# Fitting a minibinder to the helices of prefoldin subunit beta

The surface covered by this binder lay along the helices at the two ends of prefoldin subunit beta from a Halobacteriales archaeon. It mixed leucines, isoleucines and phenylalanines with polar glutamines. The binder, a 66-residue miniprotein, laid its first helix along this surface, with its second helix reaching the target's C-terminal tail. All structures and binding outcomes described here came from computation, not experiment.

Target sequence: MSEQLTPEAREKLENLQAFQSKAQQVTVQKHHAEAQLAENKSALSVLSKAEKDATLYRHVGNLLVETDSKSAEEDLNQRVEALEVRLQTLNKQSERIQKQFETLQKEIQEILNIS

Starting binder sequence: SERKELLEIYIIALSFMITYVNQKIEPARTSPSEDPEEREEALRRLERQKEQLERQRRRLEERLRQ

In silico complex, binder last:
């Protein structure tokens, strides 16, 4: 006797697997963006404490290029702002994922006859 | 079996959602720019969601043992 899931249940399993992949992707992207934001904010804090005559460098690809305090501050602020916008977008994706999961959860519960 | 696999995948998805909801709690608790009443309501909603997901995961884990 076959213990296989119906075609409908198999489709829901595939959807759950795709959901898991998408949810993991957004979680990783948020974690990475949050780490970048913390790093840039830490750099701004260090910059605000630096002596006026300190020699500053920034990365341009594999190069370290000399820069000044005002230019470094402007660059870091722009990076922070961009990351905050990116996190706002990721948070909106998060809300959509939550709603999609709730719908899929109800469908799977019906197939598995659990409540 | 495919039924057992579906339960296992669902438990994994619940674990991701629990982590996901949990990550929202600390930012909501420490947001000073929001109305205190809205902040408290948002926190209660997040904690309720987390508890519901955790309860569901425990039930599925028990069912998986059967």
């Amino acid at each position: 006797m076959s213990e296989q899931l119906t075609p409908e249940a198999r489709e829901k399993l595939e959807n759950l697997q795709a959901f898991q992949s998408k949810a993991q992707q957004v979680t990783v992207q948020k974690h990475h963006a949050e780490a970048q934001l913390a790093e840039n904010k830490s750099a701004l804090s260090v910059l605000s404490k630096a002596e006026k005559d300190a020699t500053l460098y920034r990365h341009v690809g594999n190069l370290l290029v000399e820069t000044d305090s005002k230019s470094a501050e402007e660059d870091l602020n722009q990076r922070v702002e961009a990351l905050e916008v990116r996190l706002q977008t990721l948070n909106k994706q998060s809300e959509r994922i939550q709603k999609q999961f709730e719908t899929l959860q109800k469908e799977i519960q019906e197939i598995l006859n659990i409540s | 079996s495919e039924r057992k696999e579906l339960l296992e995948i669902y438990i994994i998805a619940l674990s991701f959602m629990i982590t996901y909801v949990n990550q929202k709690i600390e930012p909501a608790r420490t947001s000073p720019s929001e109305d205190p009443e809205e902040r408290e309501e948002a926190l209660r909603r997040l904690e309720r969601q987390k508890e519901q997901l955790e309860r569901q995961r425990r039930r599925l884990e028990e069912r998986l043992r059967q």

Each variant was built on the best design so far and compared with it. Replacements always refer to the binder.

## The aromatic face of the first helix and its neighbours

The first variant combined Y10T/Y20L/R59L, and predicted binding was essentially unchanged. Binder Tyr10 had lain against the target's Leu16, Phe101, Gln105, Ile108, Gln109 and Ile114, hydrogen bonding to Gln105, whereas the small threonine only grazed Leu16 and Ile108. Leu20 exchanged the tyrosine's hydrogen bonding with target Ser94 for contact with Thr27, and Leu59 lost the arginine's bond to the backbone of target Ser115. Gains elsewhere, including a bond from binder Glu5 to target Gln17, may have offset these losses. The starting design was retained.

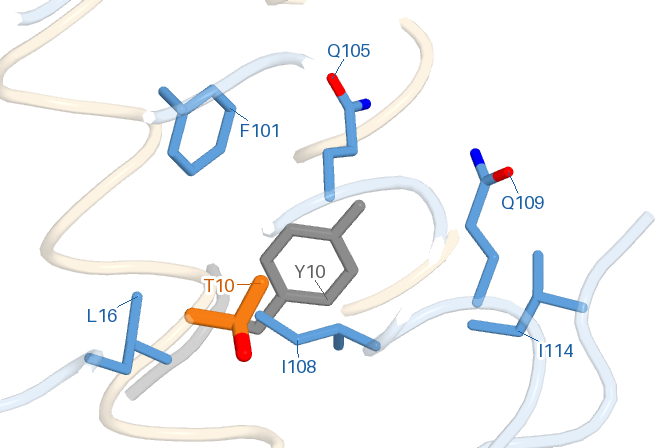
Y10T near target Leu16, Phe101, Gln105 and Ile108, with the old side chain gray, the new one orange and target residues blue. In every panel, a dashed line is a polar contact in that particular model; some don't hold up in repeat predictions, and the text doesn't count them.

When T19H was put into the binder, predicted affinity rose. Thr19 had made no lasting contact, and the longer histidine just reached the target's Thr27 and His31. Next door, binder Tyr20 let go of the backbone of target Ser94 and bonded to that of Ala23, while binder Phe16 also settled against Ala23. The benefit may have come as much from this rearrangement as from the histidine itself. T19H was carried forward.

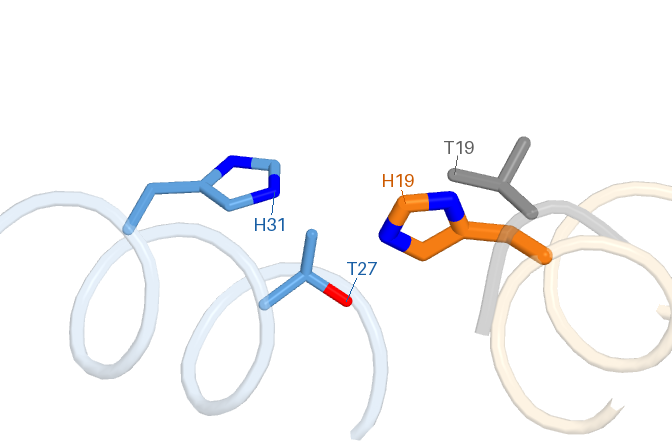
T19H with target Thr27 and His31.

Following I9P/L14F/Q23H, the complex showed severely impaired binding in the prediction. Binder Ile9 had rested on the target's Leu13, Leu16 and Gln17, binder Leu14 on Phe101, and binder Gln23 had hydrogen bonded to Lys30. The variant could not be placed reliably, so its contacts were unknown. Proline lacks the backbone hydrogen that a helix needs and was a natural suspect, but the three replacements were never separated. All were discarded.

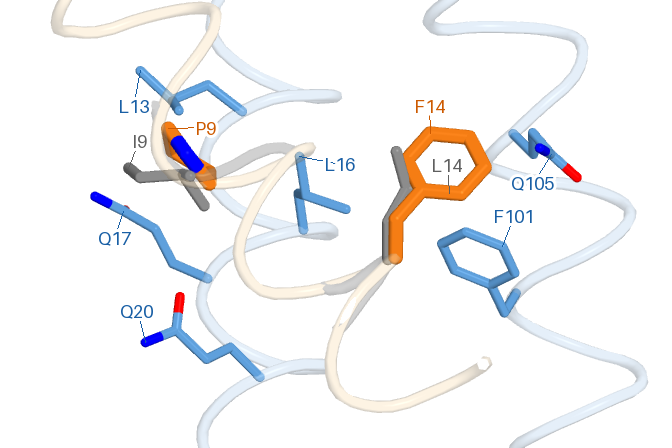
I9P and L14F, laid onto the earlier design's pose, near target Leu13, Leu16 and Phe101.

Against the target, the E5Q form was predicted to perform better than the best design so far. Glutamate and glutamine both leaned on target Leu13, and binder Leu6 actually lost touch with target Ile108, so the contacts did not explain the gain. Removing a negative charge beside a hydrophobic residue, in a glutamate-rich part of the target, may have helped. E5Q was kept.

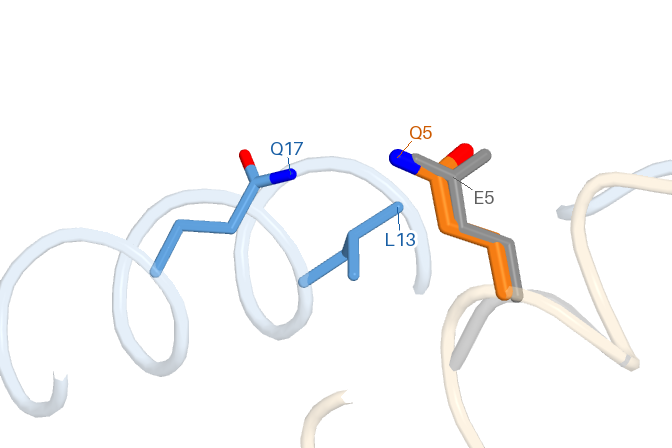
E5Q with target Leu13 and Gln17.

## Between the target's helices and along its C-terminal end

Owing to Y20R, the modelled complex weakened. Binder Tyr20 had sat against target Ala23, hydrogen bonding to its backbone and to Thr27. Arginine reached instead to the opposite helix, lying along Ser94, Glu95 and Gln98 and bonding to Gln98. Binder Ile9 and Tyr10 also lost contact with target Leu13 and Leu16, respectively. A flexible, charged chain seemed a poor substitute for a ring here, and tyrosine stayed.

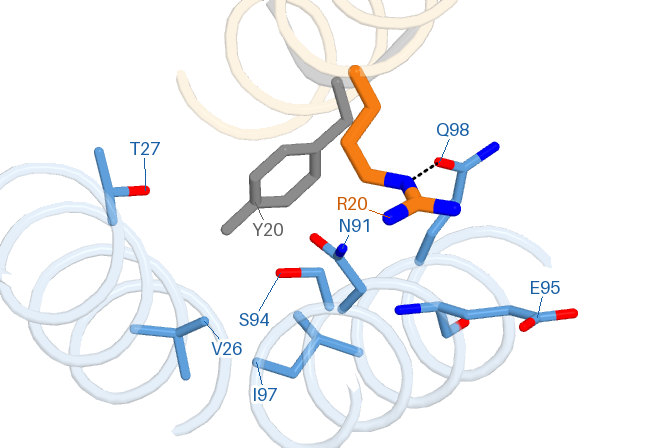
Y20R with target Thr27, Ser94, Glu95 and Gln98.

The next change was L53K, in the second helix, and the outcome was a decline in predicted binding. Leu53 had only brushed the target's Phe101 and Gln105, and lysine kept just the faint contact with Gln105. Binder Tyr20 slipped off target Ala23, and binder Lys24 lost its bond to Gln98. The leucine may have mattered mainly by supporting the first helix, and it was retained.

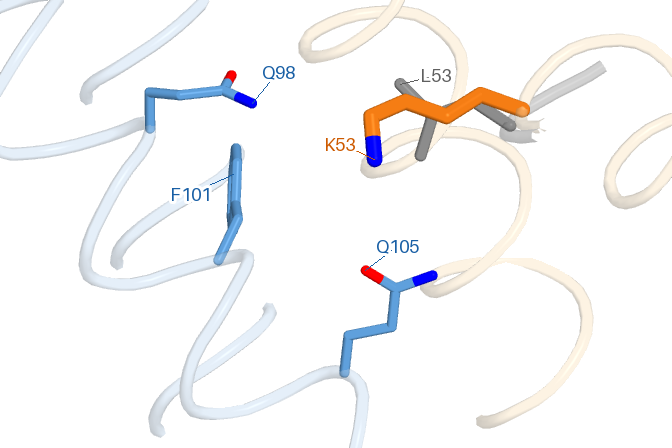
L53K with target Gln98, Phe101 and Gln105.

With L60F in the binder, predicted affinity fell sharply. Leu60, also in the second helix, had rested on target Ile114, but phenylalanine found no stable partner. Farther off, binder Glu2 lost backbone-directed bonds to target Glu3 and Leu5, and binder Leu6 left Leu112. The rigid ring perhaps disturbed how this end of the binder sat, and the replacement was dropped.

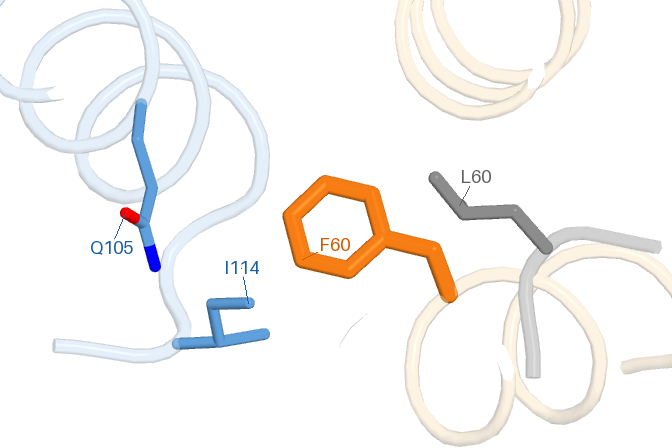
L60F with target Gln105 and Ile114.

Following Y20F, the complex showed greatly improved predicted binding. Removing the hydroxyl gave up the hydrogen bonds to target Ala23 and Thr27, but the ring kept its contact with Ala23 and now reached Ile97 and Gln98, bridging both target helices. Binder Ile9 also gained contact with target Gln20. A buried hydroxyl must give up its bonds to water and find well-placed partners, so a purely nonpolar ring probably fitted this site more easily. Y20F joined the best design so far.

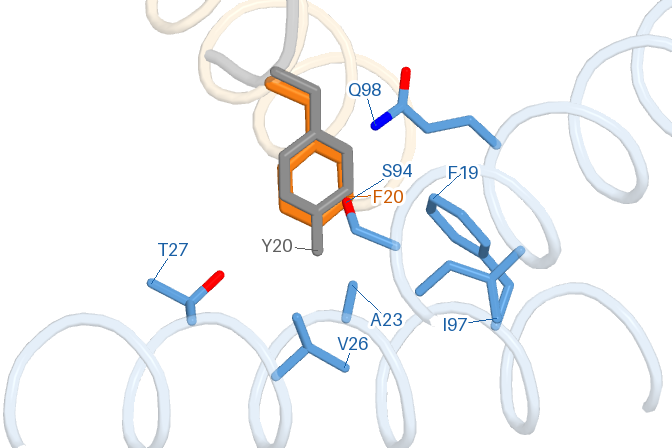
Y20F with target Ala23, Thr27, Ile97 and Gln98.

The Q56E form performed on a par with the best design so far in the prediction. Gln56, on the second helix, had hydrogen bonded to the target's Gln105 and Gln109. Glutamate, which can accept hydrogen bonds but not donate them, kept only the bond to Gln109. The bond to Gln105 was apparently dispensable, but with nothing gained, glutamine remained.

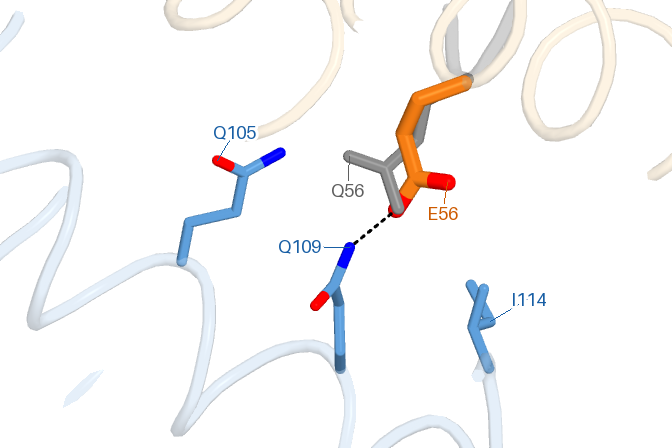
Q56E with target Gln105, Gln109 and Ile114.

## Along the length of the first helix

Owing to Y10M, the complex was predicted to weaken. Binder Tyr10 had spanned the target's Leu16, Phe101, Gln105, Ile108 and Leu112, with a hydrogen bond to Gln105. Methionine held only Leu16 and Ile108, and binder Ile9 and Phe16 both lost target Gln20. Reduced coverage was a plausible cause, although the earlier threonine had covered even less without a net penalty when accompanied by other replacements. Methionine was not adopted.

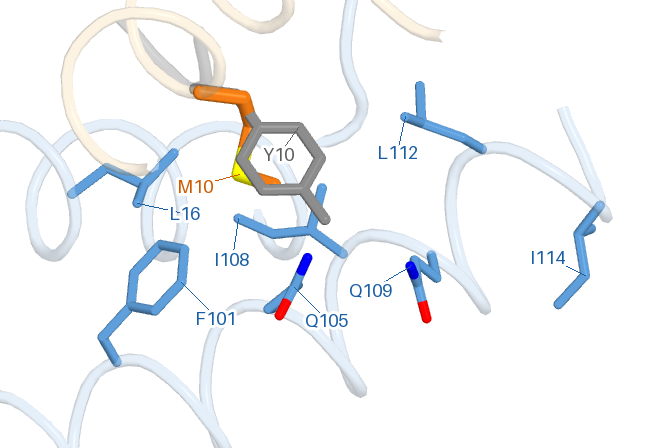
Y10M with target Leu16, Phe101, Gln105, Ile108 and Leu112.

A hydroxyl was then added through F16Y, and the outcome was no real change in predicted binding. Both rings lay against the target's Phe19, Gln20, Ala23 and Gln24. This partly polar patch seemed to have room for the hydroxyl without making use of it, so phenylalanine stayed.

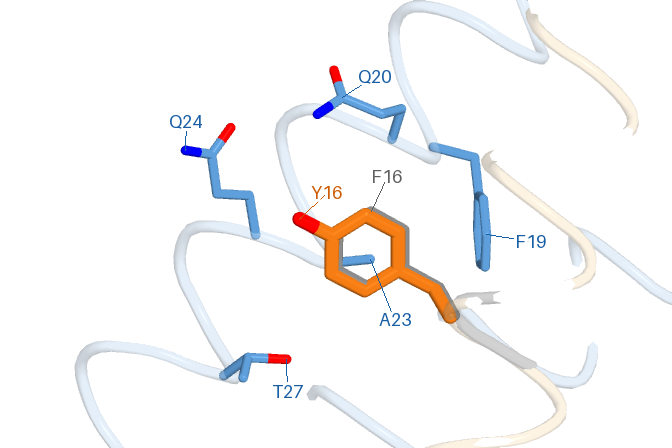
F16Y with target Phe19, Gln20, Ala23 and Gln24.

When F16L was introduced, predicted affinity dropped steeply. Leucine still touched the target's Gln20, Ala23 and Gln24 but no longer reached Phe19, and binder Gln5 and Ile9 lost their contacts with target Leu13 and Gln20, respectively. Together with the tyrosine result, this suggested that position 16 needed a broad aromatic ring and that hydrophobicity alone was insufficient. Phe16 was retained.

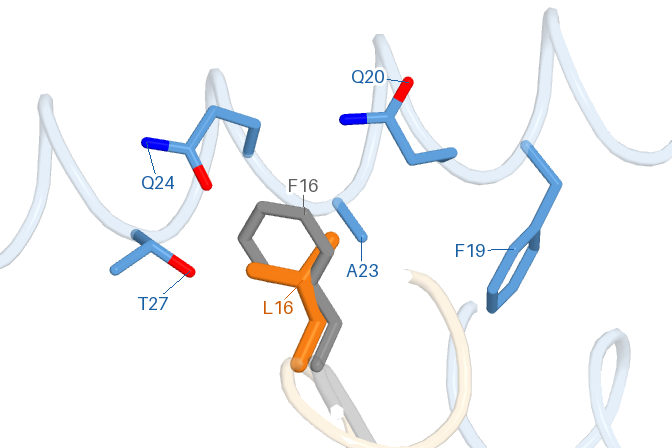
F16L with target Phe19, Gln20, Ala23 and Gln24.

Following Q5M/A13R/Q23R, modelled binding was badly impaired. Binder Gln5 had touched target Leu13, binder Ala13 had nestled against Phe19 and Phe101, and binder Gln23 had bonded to Lys30. No trustworthy arrangement emerged for the variant. Arginine might have crowded the aromatic site at position 13 or repelled the lysine at position 23, but neither idea was tested alone. None of the three was kept.

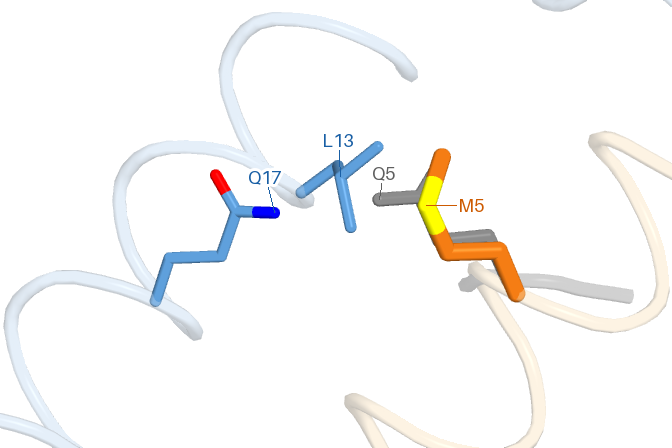
Q5M, laid onto the earlier design's pose, near target Leu13 and Gln17.

The E2R/Y10L/P27L form was predicted to outperform the best design so far, and the binder shifted on the target. Binder Glu2 had engaged target residues 3 to 5 and formed a salt bridge with Arg10, whereas Arg2 paired with target Glu8. Leu10 lay against the target's Gln105, Ile108 and Gln109, without the tyrosine's hydrogen bond. Pro27 had made no lasting contact, but Leu27 rested on target Lys30 and His31, extending the interface. Binder Arg3 also gained a hold on target Leu112. No single replacement could be credited, and all three were carried forward.

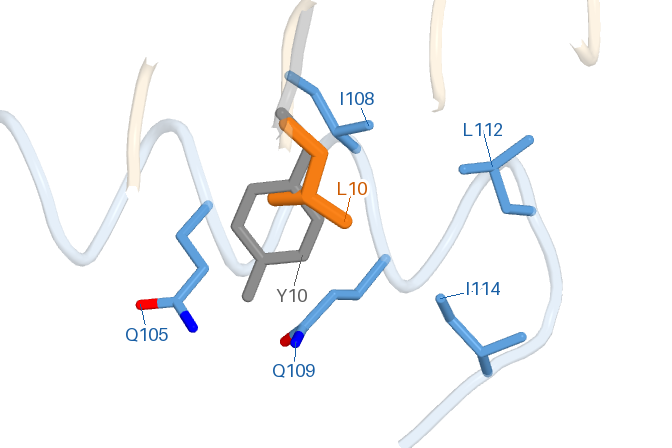
Y10L, with the old binder laid onto the new pose, near target Gln105, Ile108, Gln109 and Leu112.

## The target's tail and the site beside Ile97

With L60R, the modelled complex stayed about as strong as before. Binder Leu60 by now only skimmed target Ile114. Arginine lay against that residue and hydrogen bonded to Gln109 and the backbone of Ser115. Such bonds at an exposed edge compete with water, which may be why they added little. Leucine was kept.

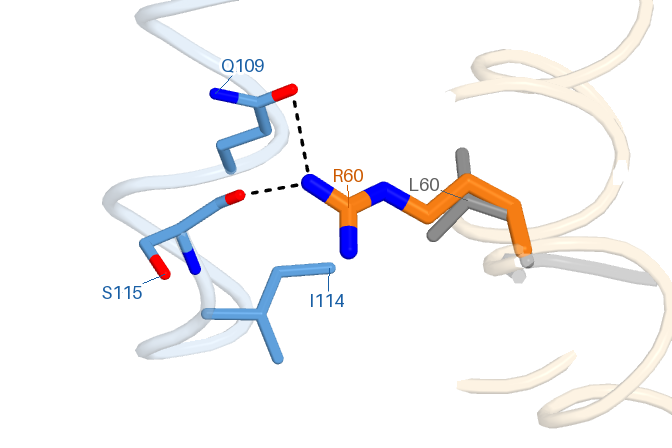
L60R with target Gln109, Ile114 and Ser115.

The binder next received F20Y, and the outcome was a decline in predicted binding. Phe20 had contacted the target's Ala23, Ser94, Ile97 and Phe101. Tyrosine lost Ser94 and gained no hydrogen bond, while the binder shifted and its Arg3 released target Leu112. This supported the earlier inference that the hydroxyl was unwelcome here, and Phe20 remained.

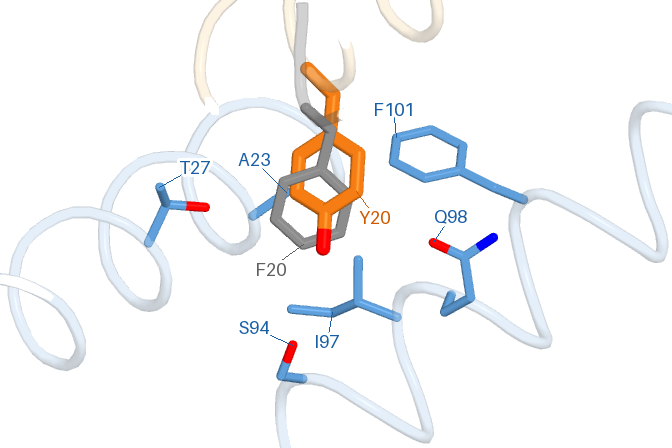
F20Y with target Ala23, Ser94, Ile97 and Phe101.

When L60D was put into the binder, predicted affinity held. Aspartate gave up the leucine's light touch on target Ile114, while binder Leu6 and Arg63 lost contact with target Leu112 and Ile114, respectively. Since either charge was tolerated, position 60 appeared to contribute little in this arrangement. The replacement was not adopted.

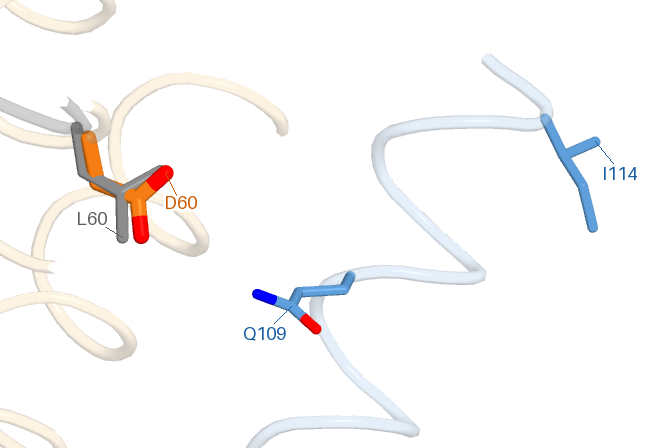
L60D with target Gln109 and Ile114.

## The interface as a whole

The best design overall carried E2R/E5Q/Y10L/T19H/Y20F/P27L. It was predicted to bind far better than the starting design, with a confidently modelled interface.

Final binder sequence: SRRKQLLEILIIALSFMIHFVNQKIELARTSPSEDPEEREEALRRLERQKEQLERQRRRLEERLRQ

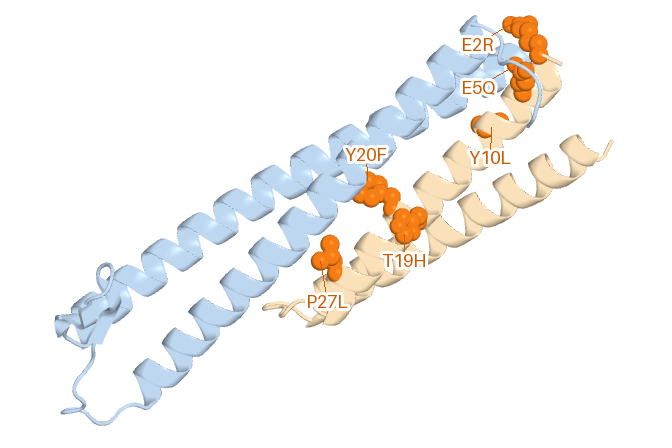
The whole final complex, with the target pale blue, the binder pale orange and side chains that differ from the start shown as orange spheres.

The predictions favored a largely hydrophobic face on the binder's first helix, centred on two rings. Position 20 did best as phenylalanine, reaching between the target's Ala23, Ile97 and Phe101. Position 16 called for an aromatic side chain, either phenylalanine or tyrosine, and ended up against target Leu16, Gln20 and Phe101. Binder Leu6, Ile9, Leu10, Ala13 and Met17 continued this face across target Ala9, Leu16, Phe101, Ile108 and Leu112.

Around that core, the predictions favored glutamine over glutamate at binder position 5, histidine over threonine at 19, and leucine over lysine at 53. Arg2, Leu10 and Leu27 were supported only as a group, and extra polar contacts from position 60 brought no expected benefit. The single replacements to avoid were tyrosine or arginine at 20, leucine at 16, methionine at 10, lysine at 53 and phenylalanine at 60. Proline at 9 and arginine at 13 or 23 also warranted caution, although they were tried only in combinations.